# Fitting a helical minibinder to a face of peptidase E

The surface this binder covered on peptidase E from Bacteroidota was mostly β-strand, with exposed valine, leucine, isoleucine and phenylalanine side chains bordered by lysines and glutamates. The 63-residue starting design laid two helices across it, joined by a loop. All structures and outcomes here are computed predictions, untested by experiment.

Target: MIKALFFSLWFIFHPVHVTLTSIDYIADSNSLNVFVKMYFDDFLLDMNMLMNDTSGKDISTEDQKSRDIIENYLNSKLLLRVNKKLITGKLNDFVIVDNEVKLNFGYSEVRKPEIISVKNLIMTELYPDQSNLIIIKINEFEEGIKLTSDNTEQILKIK

Starting binder: MKRIRRLARKLVRLDFEDDSPASPESYERFAQSVADALAELYGVDGTEELREFVRELIEEEYA

The two are predicted to dock like this:
Amino acid sequence: MIKALFFSLWFIFHPVHVTLTSIDYIADSNSLNVFVKMYFDDFLLDMNMLMNDTSGKDISTEDQKSRDIIENYLNSKLLLRVNKKLITGKLNDFVIVDNEVKLNFGYSEVRKPEIISVKNLIMTELYPDQSNLIIIKINEFEEGIKLTSDNTEQILKIK
Amino acid sequence: MKRIRRLARKLVRLDFEDDSPASPESYERFAQSVADALAELYGVDGTEELREFVRELIEEEYA
């Protein structure tokens, strides 16, 4: 009885601040394919904070301005260095369903990674408890890492 | 499938280390997100099996 009541109260007061990112190196095309999944309302808050705009501008899949905003947002928040070179990505597509946004982001002309630096600032200014989980697949190398508001960057040596 | 399951377990354990308990809806959304990311990464069709596996991992950590 007491456990059930405590558990119910815990539900009400603990929102989850987590994003998922996958980074995939495509050797045949010398490219990285990056997938990001996050809650849409959190994305809007973080995006508006980055743009210093509190009006809550809407985002639509059919609007080129929306695509440009998302592309600039991700290039500002997810900073990838491959072999010590900062790379810039382009938005391939995005889908918004309910309160979820899924982004497909591409990086071209990427030499085989021997060292990759991942810095993830998504929602780290918005939430002190933000967890940015990242899956990295580069040929035989497969790793999962967690970046947080207190530890935003990790460098991985690829075998 | 062994490598996919190993990564799923690592991600669940990484999230669990935060001492951030979550609602049942949060667990379901987390499992869906992990399954979607792994399916995208490995080109696996059908995320339901992966989602179920991640859900079981979450339940084990909270057992």

Each mutant was made from the best design so far, the parent, and compared with it. All edits were in the binder.

## 1. Leu7Met

Leu7, in the binder's first helix, lay against the target's Glu142 and Glu143. What Leu7Met did, basically, was boost predicted binding, and the mutant became the parent. Met7 kept both neighbours and also reached target Ile135. The longer, unbranched side chain probably helped by extending to hydrophobic surface that leucine had missed.

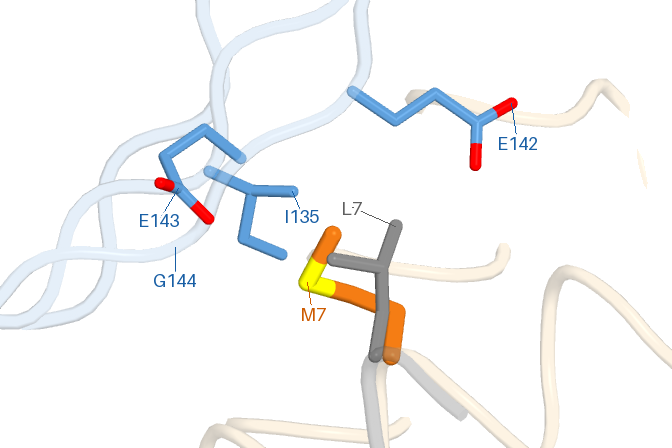
Leu7Met beside target Ile135, Glu142 and Glu143, with the old side chain in gray, the new one in orange and target residues in blue. Only one of the repeated predictions is pictured each time, with dashes for its possible hydrogen bonds; the discussion ignores those that don't recur across predictions.

## 2. Ser33Asp

Ser33, in the second helix, touched target Leu20 and hydrogen-bonded to target Lys37. The Ser33Asp variant was predicted to bind about as well as the parent, so serine stayed. Aspartate preserved the Leu20 contact and formed a salt bridge with Lys37. The cost of stripping water from a carboxylate may have cancelled any electrostatic gain.

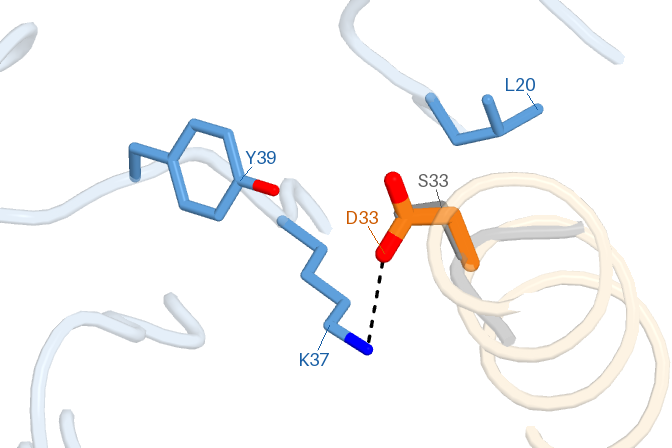
Ser33Asp with target Leu20, Lys37 and Tyr39.

## 3. Ser26Thr, Leu41Met and Tyr42Ser

Binder Ser26 touched target Val16, and Leu41 sat among the target's Ser22, Asp24, Ile135 and Lys137. Its neighbour Tyr42 leaned on target Lys137 and hydrogen-bonded to Glu142. With all three replaced, predicted binding went sharply downward, and the mutant was dropped. The binder could not be placed reliably, leaving no new contacts to read. Losing the tyrosine ring was a plausible cause, but this mutant could not separate the edits.

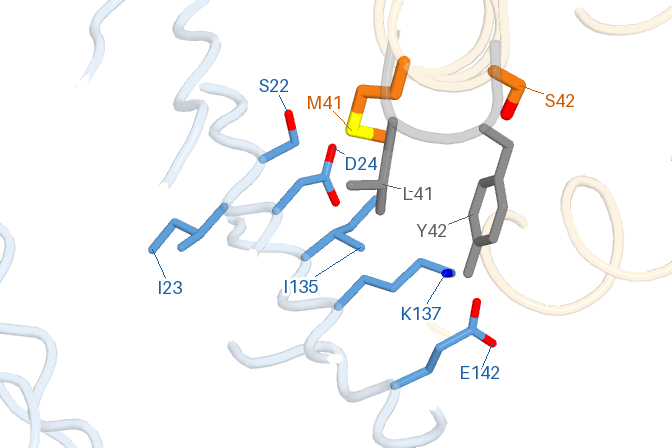
Leu41Met and Tyr42Ser with target Ser22, Asp24, Ile135, Lys137 and Glu142.

## 4. Ser33Thr and Leu41Met

These edits replaced the serine bonded to target Lys37 and the leucine lying between target Ser22 and Ile135. Together they greatly reduced predicted binding and were discarded. Thr33 still touched target Leu20 and Lys37 but lacked the hydrogen bond, while Met41 exchanged target Asp24 for Ile136. Binder Val34 and Asp36 also lost packing contacts. Threonine's β-branch may have sat awkwardly in the helix, though either edit could have contributed.

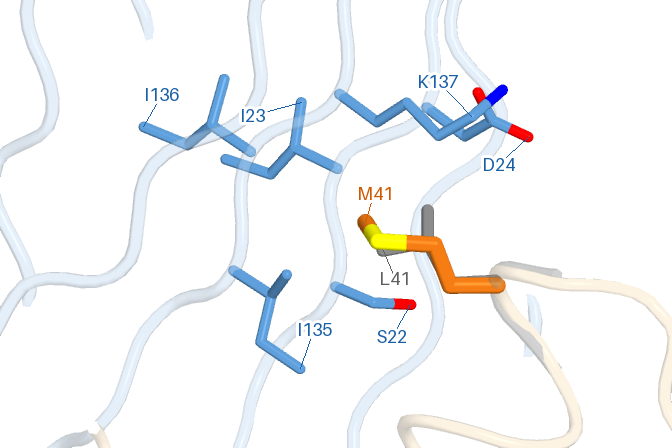
Leu41Met with target Ser22, Asp24, Ile135, Ile136 and Lys137.

## 5. Ala22Lys, Glu25Leu and Ser33Gln

Ala22, in the binder's loop, had no lasting target contact, Glu25 grazed target Phe11 and Ile12, and Ser33 met target Leu20 and Lys37. The modelled interface of this variant bound worse, and the parent stood. Lys22 only brushed target Phe11, and Leu25 found no regular partner. Gln33 left both of serine's partners for target Tyr39, while binder Asp36 and Ala37 lost target Phe35, and Asp36 its salt bridge to Lys102. I suspect glutamine was too long for the site.

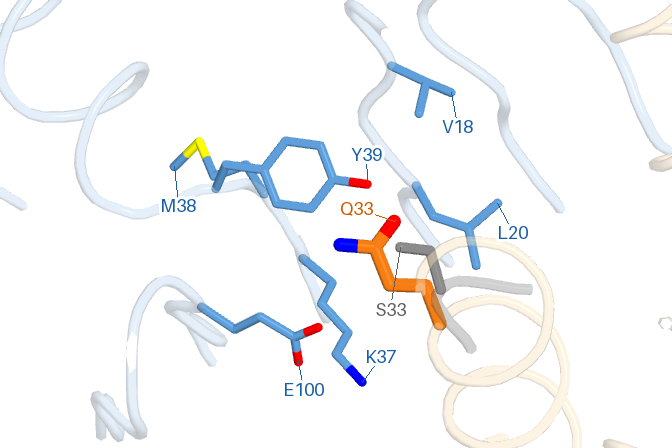
Ser33Gln with target Leu20, Lys37 and Tyr39.

## 6. Glu25Ile

Glu25, early in the second helix, made only glancing contact with target Phe11 and Ile12. For Glu25Ile, predicted binding moved in no clear direction, and the edit was left behind. Isoleucine did settle against target Ile12, but such a peripheral contact may have buried too little surface to matter.

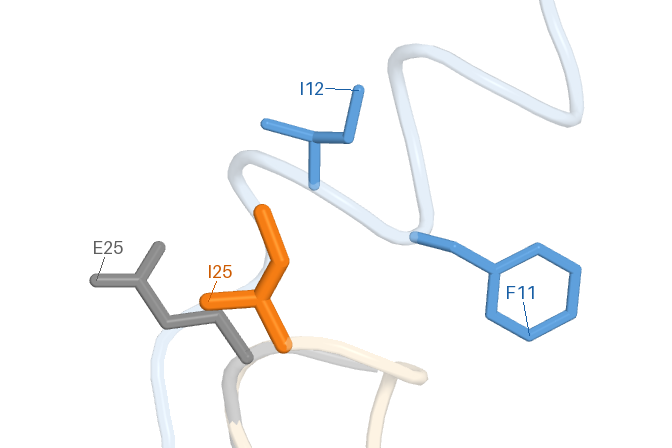
Glu25Ile with target Phe11 and Ile12.

## 7. Tyr42Lys

Tyr42 rested against target Lys137 and offered its hydroxyl to target Glu142. What Tyr42Lys did was cut predicted binding severely, so tyrosine stayed. No trustworthy arrangement of the complex emerged. Lysine could in principle have paired with Glu142, but it lacked the broad ring and put a positive charge near Lys137. With only one edit involved, this pointed directly to the tyrosine's importance.

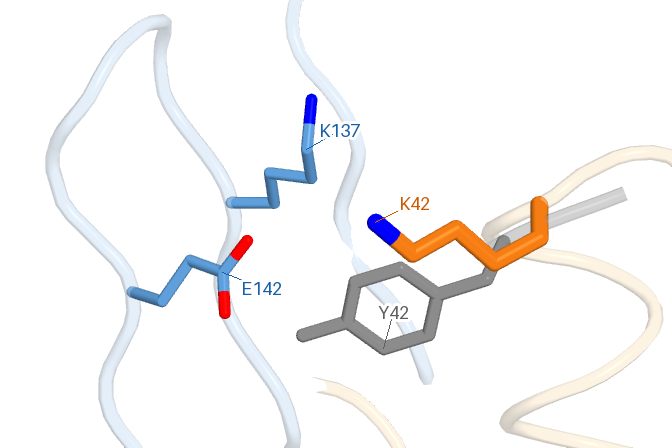
Tyr42Lys with target Lys137 and Glu142.

## 8. Arg3Ser, Asp36Tyr and Leu41Val

Binder Arg3 formed a salt bridge with target Glu142. Asp36 paired with target Lys37 and Lys102, though close to the like-charged Glu100, and Leu41 spanned target Ser22, Asp24, Ile135 and Lys137. The variant was predicted to bind far worse and was set aside. Ser3 hardly reached Glu142, Tyr36 met Phe35 and Lys102 without any charge pairing, and Val41 lost Asp24. The missing salt bridges and the shorter side chain could each have contributed.

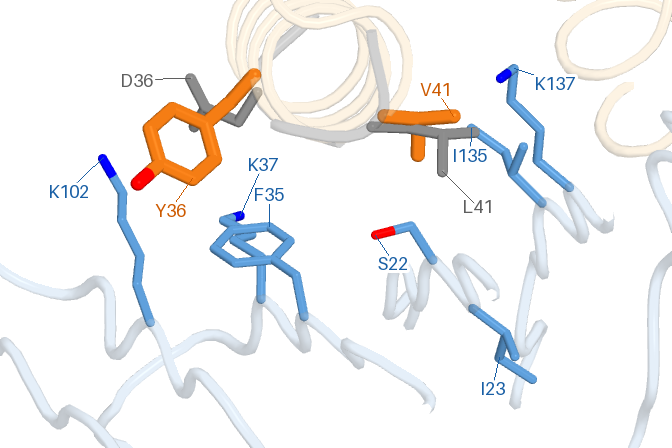
Leu41Val and Asp36Tyr with target Ser22, Phe35, Lys37, Lys102, Ile135 and Lys137.

## 9. Gln32Leu and Leu41Val

Gln32 only skimmed target Lys37, whereas Leu41 was well surrounded, with target Asp24 and Ile135 among its neighbours. Predicted binding went downward for this pair, and neither was kept. Leu32 made no persistent contact. Val41 lost Asp24 and Ile135, touching target Ser22 and Phe35 and making a backbone hydrogen bond to Lys137. The binder moved, and its Ser26, Arg29 and Ser33 lost packing contacts, perhaps because the helix resettled around the smaller valine.

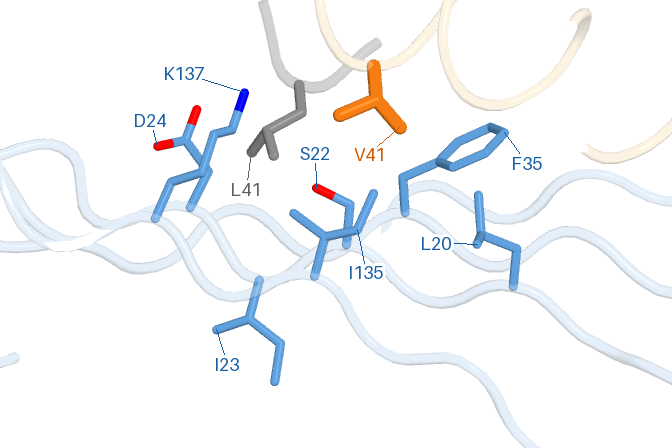
Leu41Val with target Ser22, Asp24, Phe35, Ile135 and Lys137.

## 10. Ser23Trp, Arg29Ile and Tyr42Asn

Ser23, in the binder's loop, brushed target Phe11 and His14. Arg29 lay against target Tyr39, and Tyr42 against target Lys137 and Glu142. These edits reduced predicted binding drastically and were discarded. Again the binder had no dependable position. That had happened with serine, lysine and now asparagine at 42, making the missing tyrosine the likeliest cause, although the other edits were not cleared.

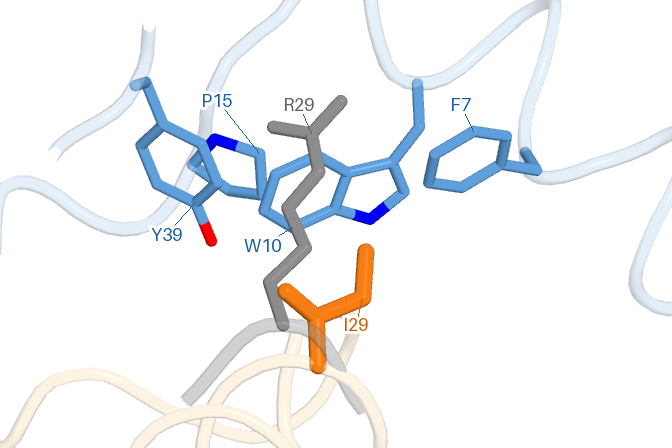
Arg29Ile with target Phe7, Trp10, Pro15 and Tyr39.

## 11. Lys10Arg, Ser26Ala and Glu40Phe

Binder Lys10 paired with target Glu143 and touched Gly144, while Ser26 met target Val16. Glu40 lay on target Phe35 and hydrogen-bonded to Asn104. This variant's interface was predicted to bind better, and all three edits entered the parent.

Arg10 kept the salt bridge and added a hydrogen bond to the backbone of target Gly144, and Ala26 retained Val16. Phe40 gave up Asn104 but spread across target Ser22, Asn33, Val34 and Phe35, while binder Ala37 gained a backbone hydrogen bond to Ser22. A flat ring covering exposed strands is an attractive explanation, but no edit was tested alone.

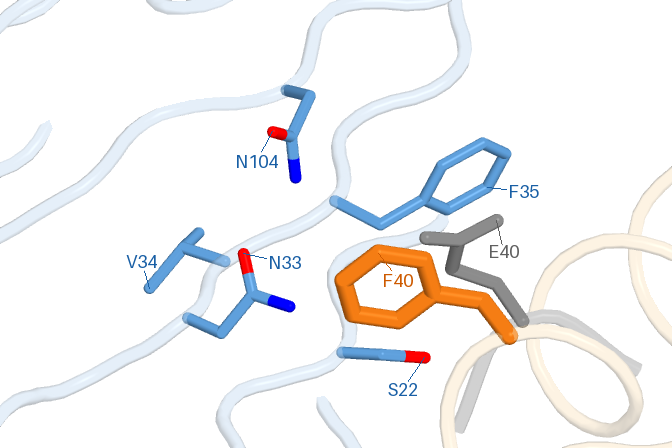
Glu40Phe with target Ser22, Asn33, Val34, Phe35 and Asn104.

## 12. Asp15Trp and Asp19His

Asp15, in the first helix, hovered at the edge of target Val18 and Leu133, and Asp19, in the loop, had no regular partner. Predicted binding went upward, and both edits were carried forward. Trp15 lay against target Val16, while His19 showed no stable contact in this model. Replacing a carboxylate with an indole beside hydrophobic residues probably helped, though removing the other negative charge may have mattered too.

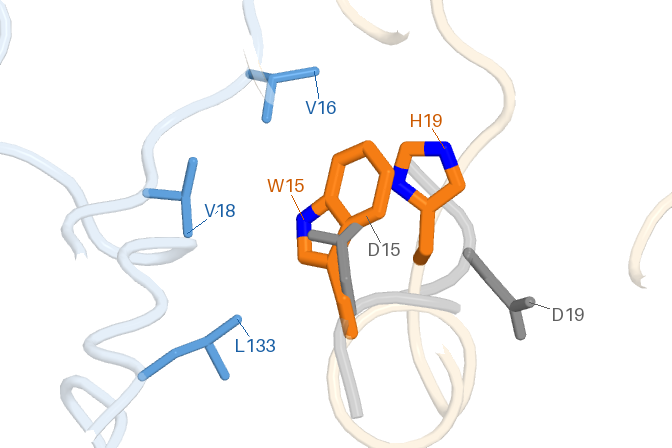
Asp15Trp and Asp19His with target Val16, Val18 and Leu133.

## 13. Pro21Phe

In this parent, the loop residue Pro21 only grazed target Ile12 and Phe13. What Pro21Phe did was strengthen predicted binding, giving a new parent. Phe21 rested on target Val16, and binder Trp15 now also reached target Val18 and Ser131. The two rings seemed to cover this patch well enough to outweigh the contacts lost by binder Ala26 with Val16 and Arg29 with Tyr39.

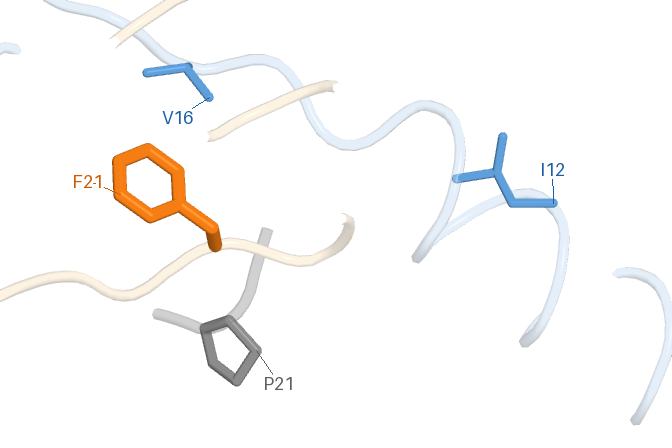
Pro21Phe with target Ile12 and Val16.

## 14. Ala26Asp and Ser33Asn

Ala26 now barely reached target Val16, while Ser33 still held target Leu20 and Lys37. The double variant was predicted to bind worse and was not kept. Asp26 made contact with Val16. Asn33 preserved the hydrogen bond to Lys37 but lost Leu20, and binder Ala37 lost target Phe35. The amide may have disturbed the seating of the helix, though the aspartate was also a candidate.

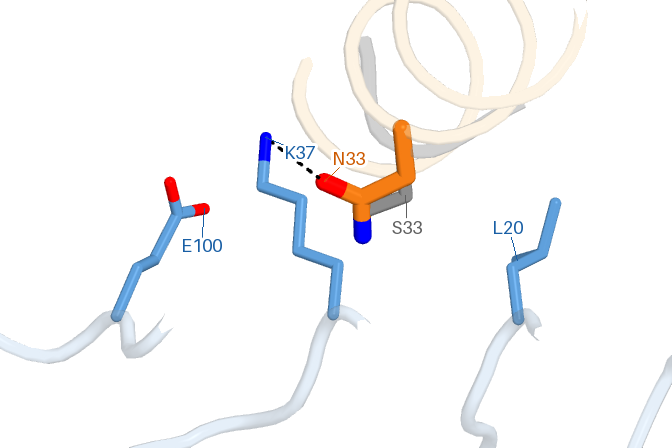
Ser33Asn with target Leu20, Lys37 and Glu100.

## 15. Leu41Met

Leu41 still sat among target Ser22, Asp24, Ile135 and Lys137. With Leu41Met alone, predicted binding showed no real movement, and leucine stayed. Methionine kept all those neighbours and added target Ile23 and Ile136, so it apparently filled the site about equally well. That shifted suspicion in mutants 3 and 4 toward the accompanying edits, although their parent had been different.

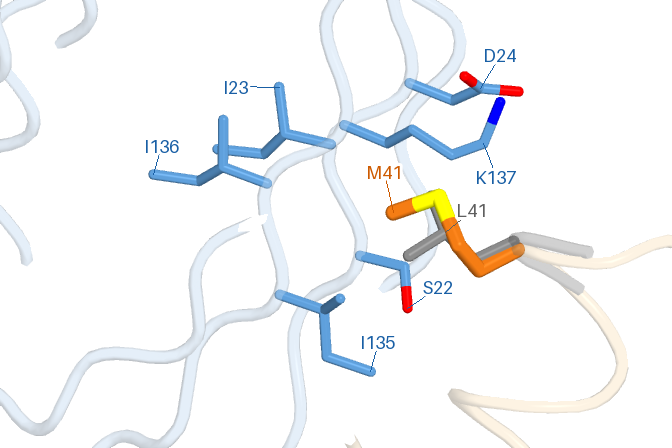
Leu41Met with target Ser22, Ile23, Asp24, Ile135, Ile136 and Lys137.

## 16. Ser20Gly, Tyr27Lys and Ser33Asn

Neither Ser20 nor Tyr27 of the binder consistently touched the target, whereas Ser33 contacted target Leu20 and Lys37. The combination reduced predicted binding and was dropped. Gly20 and Lys27 found no partners, and Asn33 again kept Lys37 but lost Leu20. Binder Trp15 also lost target Val16 and Ser131. Asparagine was the recurring suspect, but a more flexible loop or altered packing within the binder could have contributed.

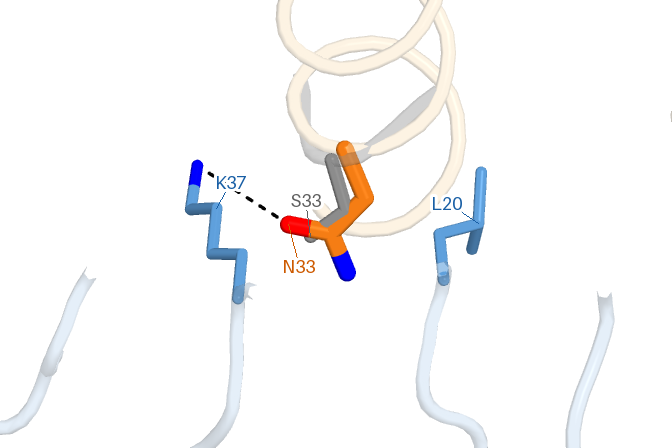
Ser33Asn with target Leu20 and Lys37.

## 17. Gln32Leu and Leu41Ala

Gln32 had only a marginal contact with target Lys37, while Leu41 reached from target Ser22 and Asp24 to Ile135 and Lys137. This variant's modelled interface bound far worse, and the parent remained. Leu32 merely skimmed target Lys37 and Glu100. Ala41 touched Ile135 and made a backbone hydrogen bond to Lys137, but lost Ser22 and Asp24. Mutant 9 shared Gln32Leu and suffered less with valine, suggesting a growing penalty as residue 41 shrank, albeit in different parents.

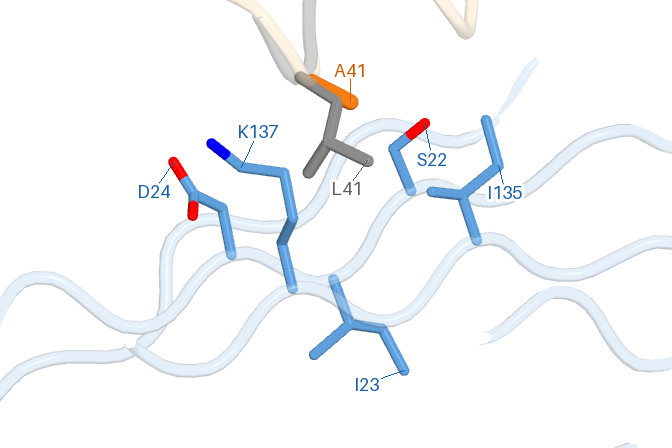
Leu41Ala with target Ser22, Asp24, Ile135 and Lys137.

## 18. Ala26Asp

Ala26 lay at the fringe of target Val16. What Ala26Asp did, basically, was leave predicted binding as it was, so alanine stayed. Asp26 touched Val16, but a carboxylate presumably had little to gain from a valine. Since this edit was tolerated in the same parent, Ser33Asn became the likely cause of the decline in mutant 14.

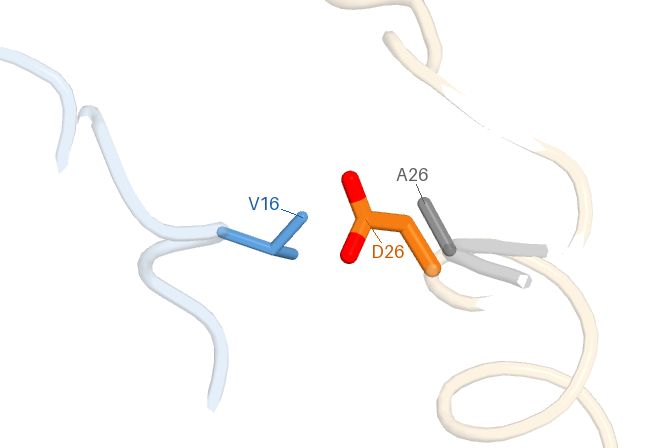
Ala26Asp with target Val16.

## The final design and what the target wants

The best design was mutant 13, carrying Leu7Met, Lys10Arg, Asp15Trp, Asp19His, Pro21Phe, Ser26Ala and Glu40Phe. It was predicted to bind far better than the start, with a confidently modelled interface in which His19 now hydrogen-bonded to the backbone of target Asp129.

Final binder: MKRIRRMARRLVRLWFEDHSFASPEAYERFAQSVADALAFLYGVDGTEELREFVRELIEEEYA

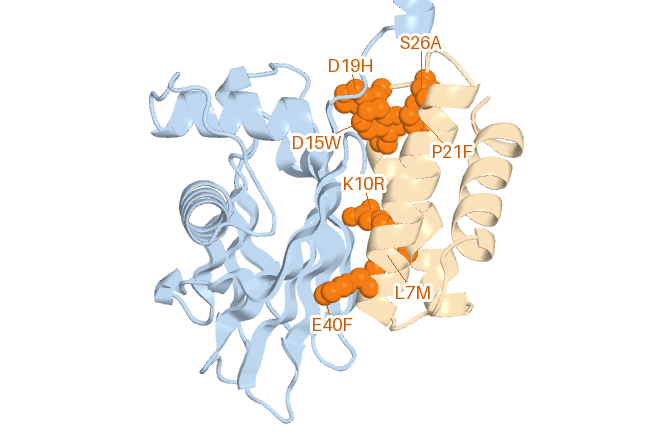
The final complex, with the target in pale blue, the binder in pale orange and side chains that differ from the start as orange spheres.

The predictions favored hydrophobic cover over the target's strands: binder Met7 reaching Ile135, Phe21 and Trp15 around Val16, and Phe40 over Phe35, though the last two binder residues arrived with other edits. Beside them, binder Leu11, Phe30, Ala37 and Leu38 covered target Val18, Leu20, Leu133 and Ile135, and were never varied. Complementary charges lined the border, with binder Arg3 and Arg10 facing target Glu142 and Glu143, Glu17 and Asp18 facing Lys146, and Asp36 facing Lys37 and Lys102.

The second helix looked the most demanding. The models favored tyrosine at binder position 42, against target Lys137 and Glu142, and leucine or methionine at 41. At 33 they favored serine or aspartate, which both touched target Leu20 and bonded to Lys37. Extra contacts from binder positions 25 and 26 brought no predicted gain by themselves. The changes to avoid, on this evidence, were removing the ring at 42, shrinking 41, and giving 33 a side chain that sacrificed either of its interactions.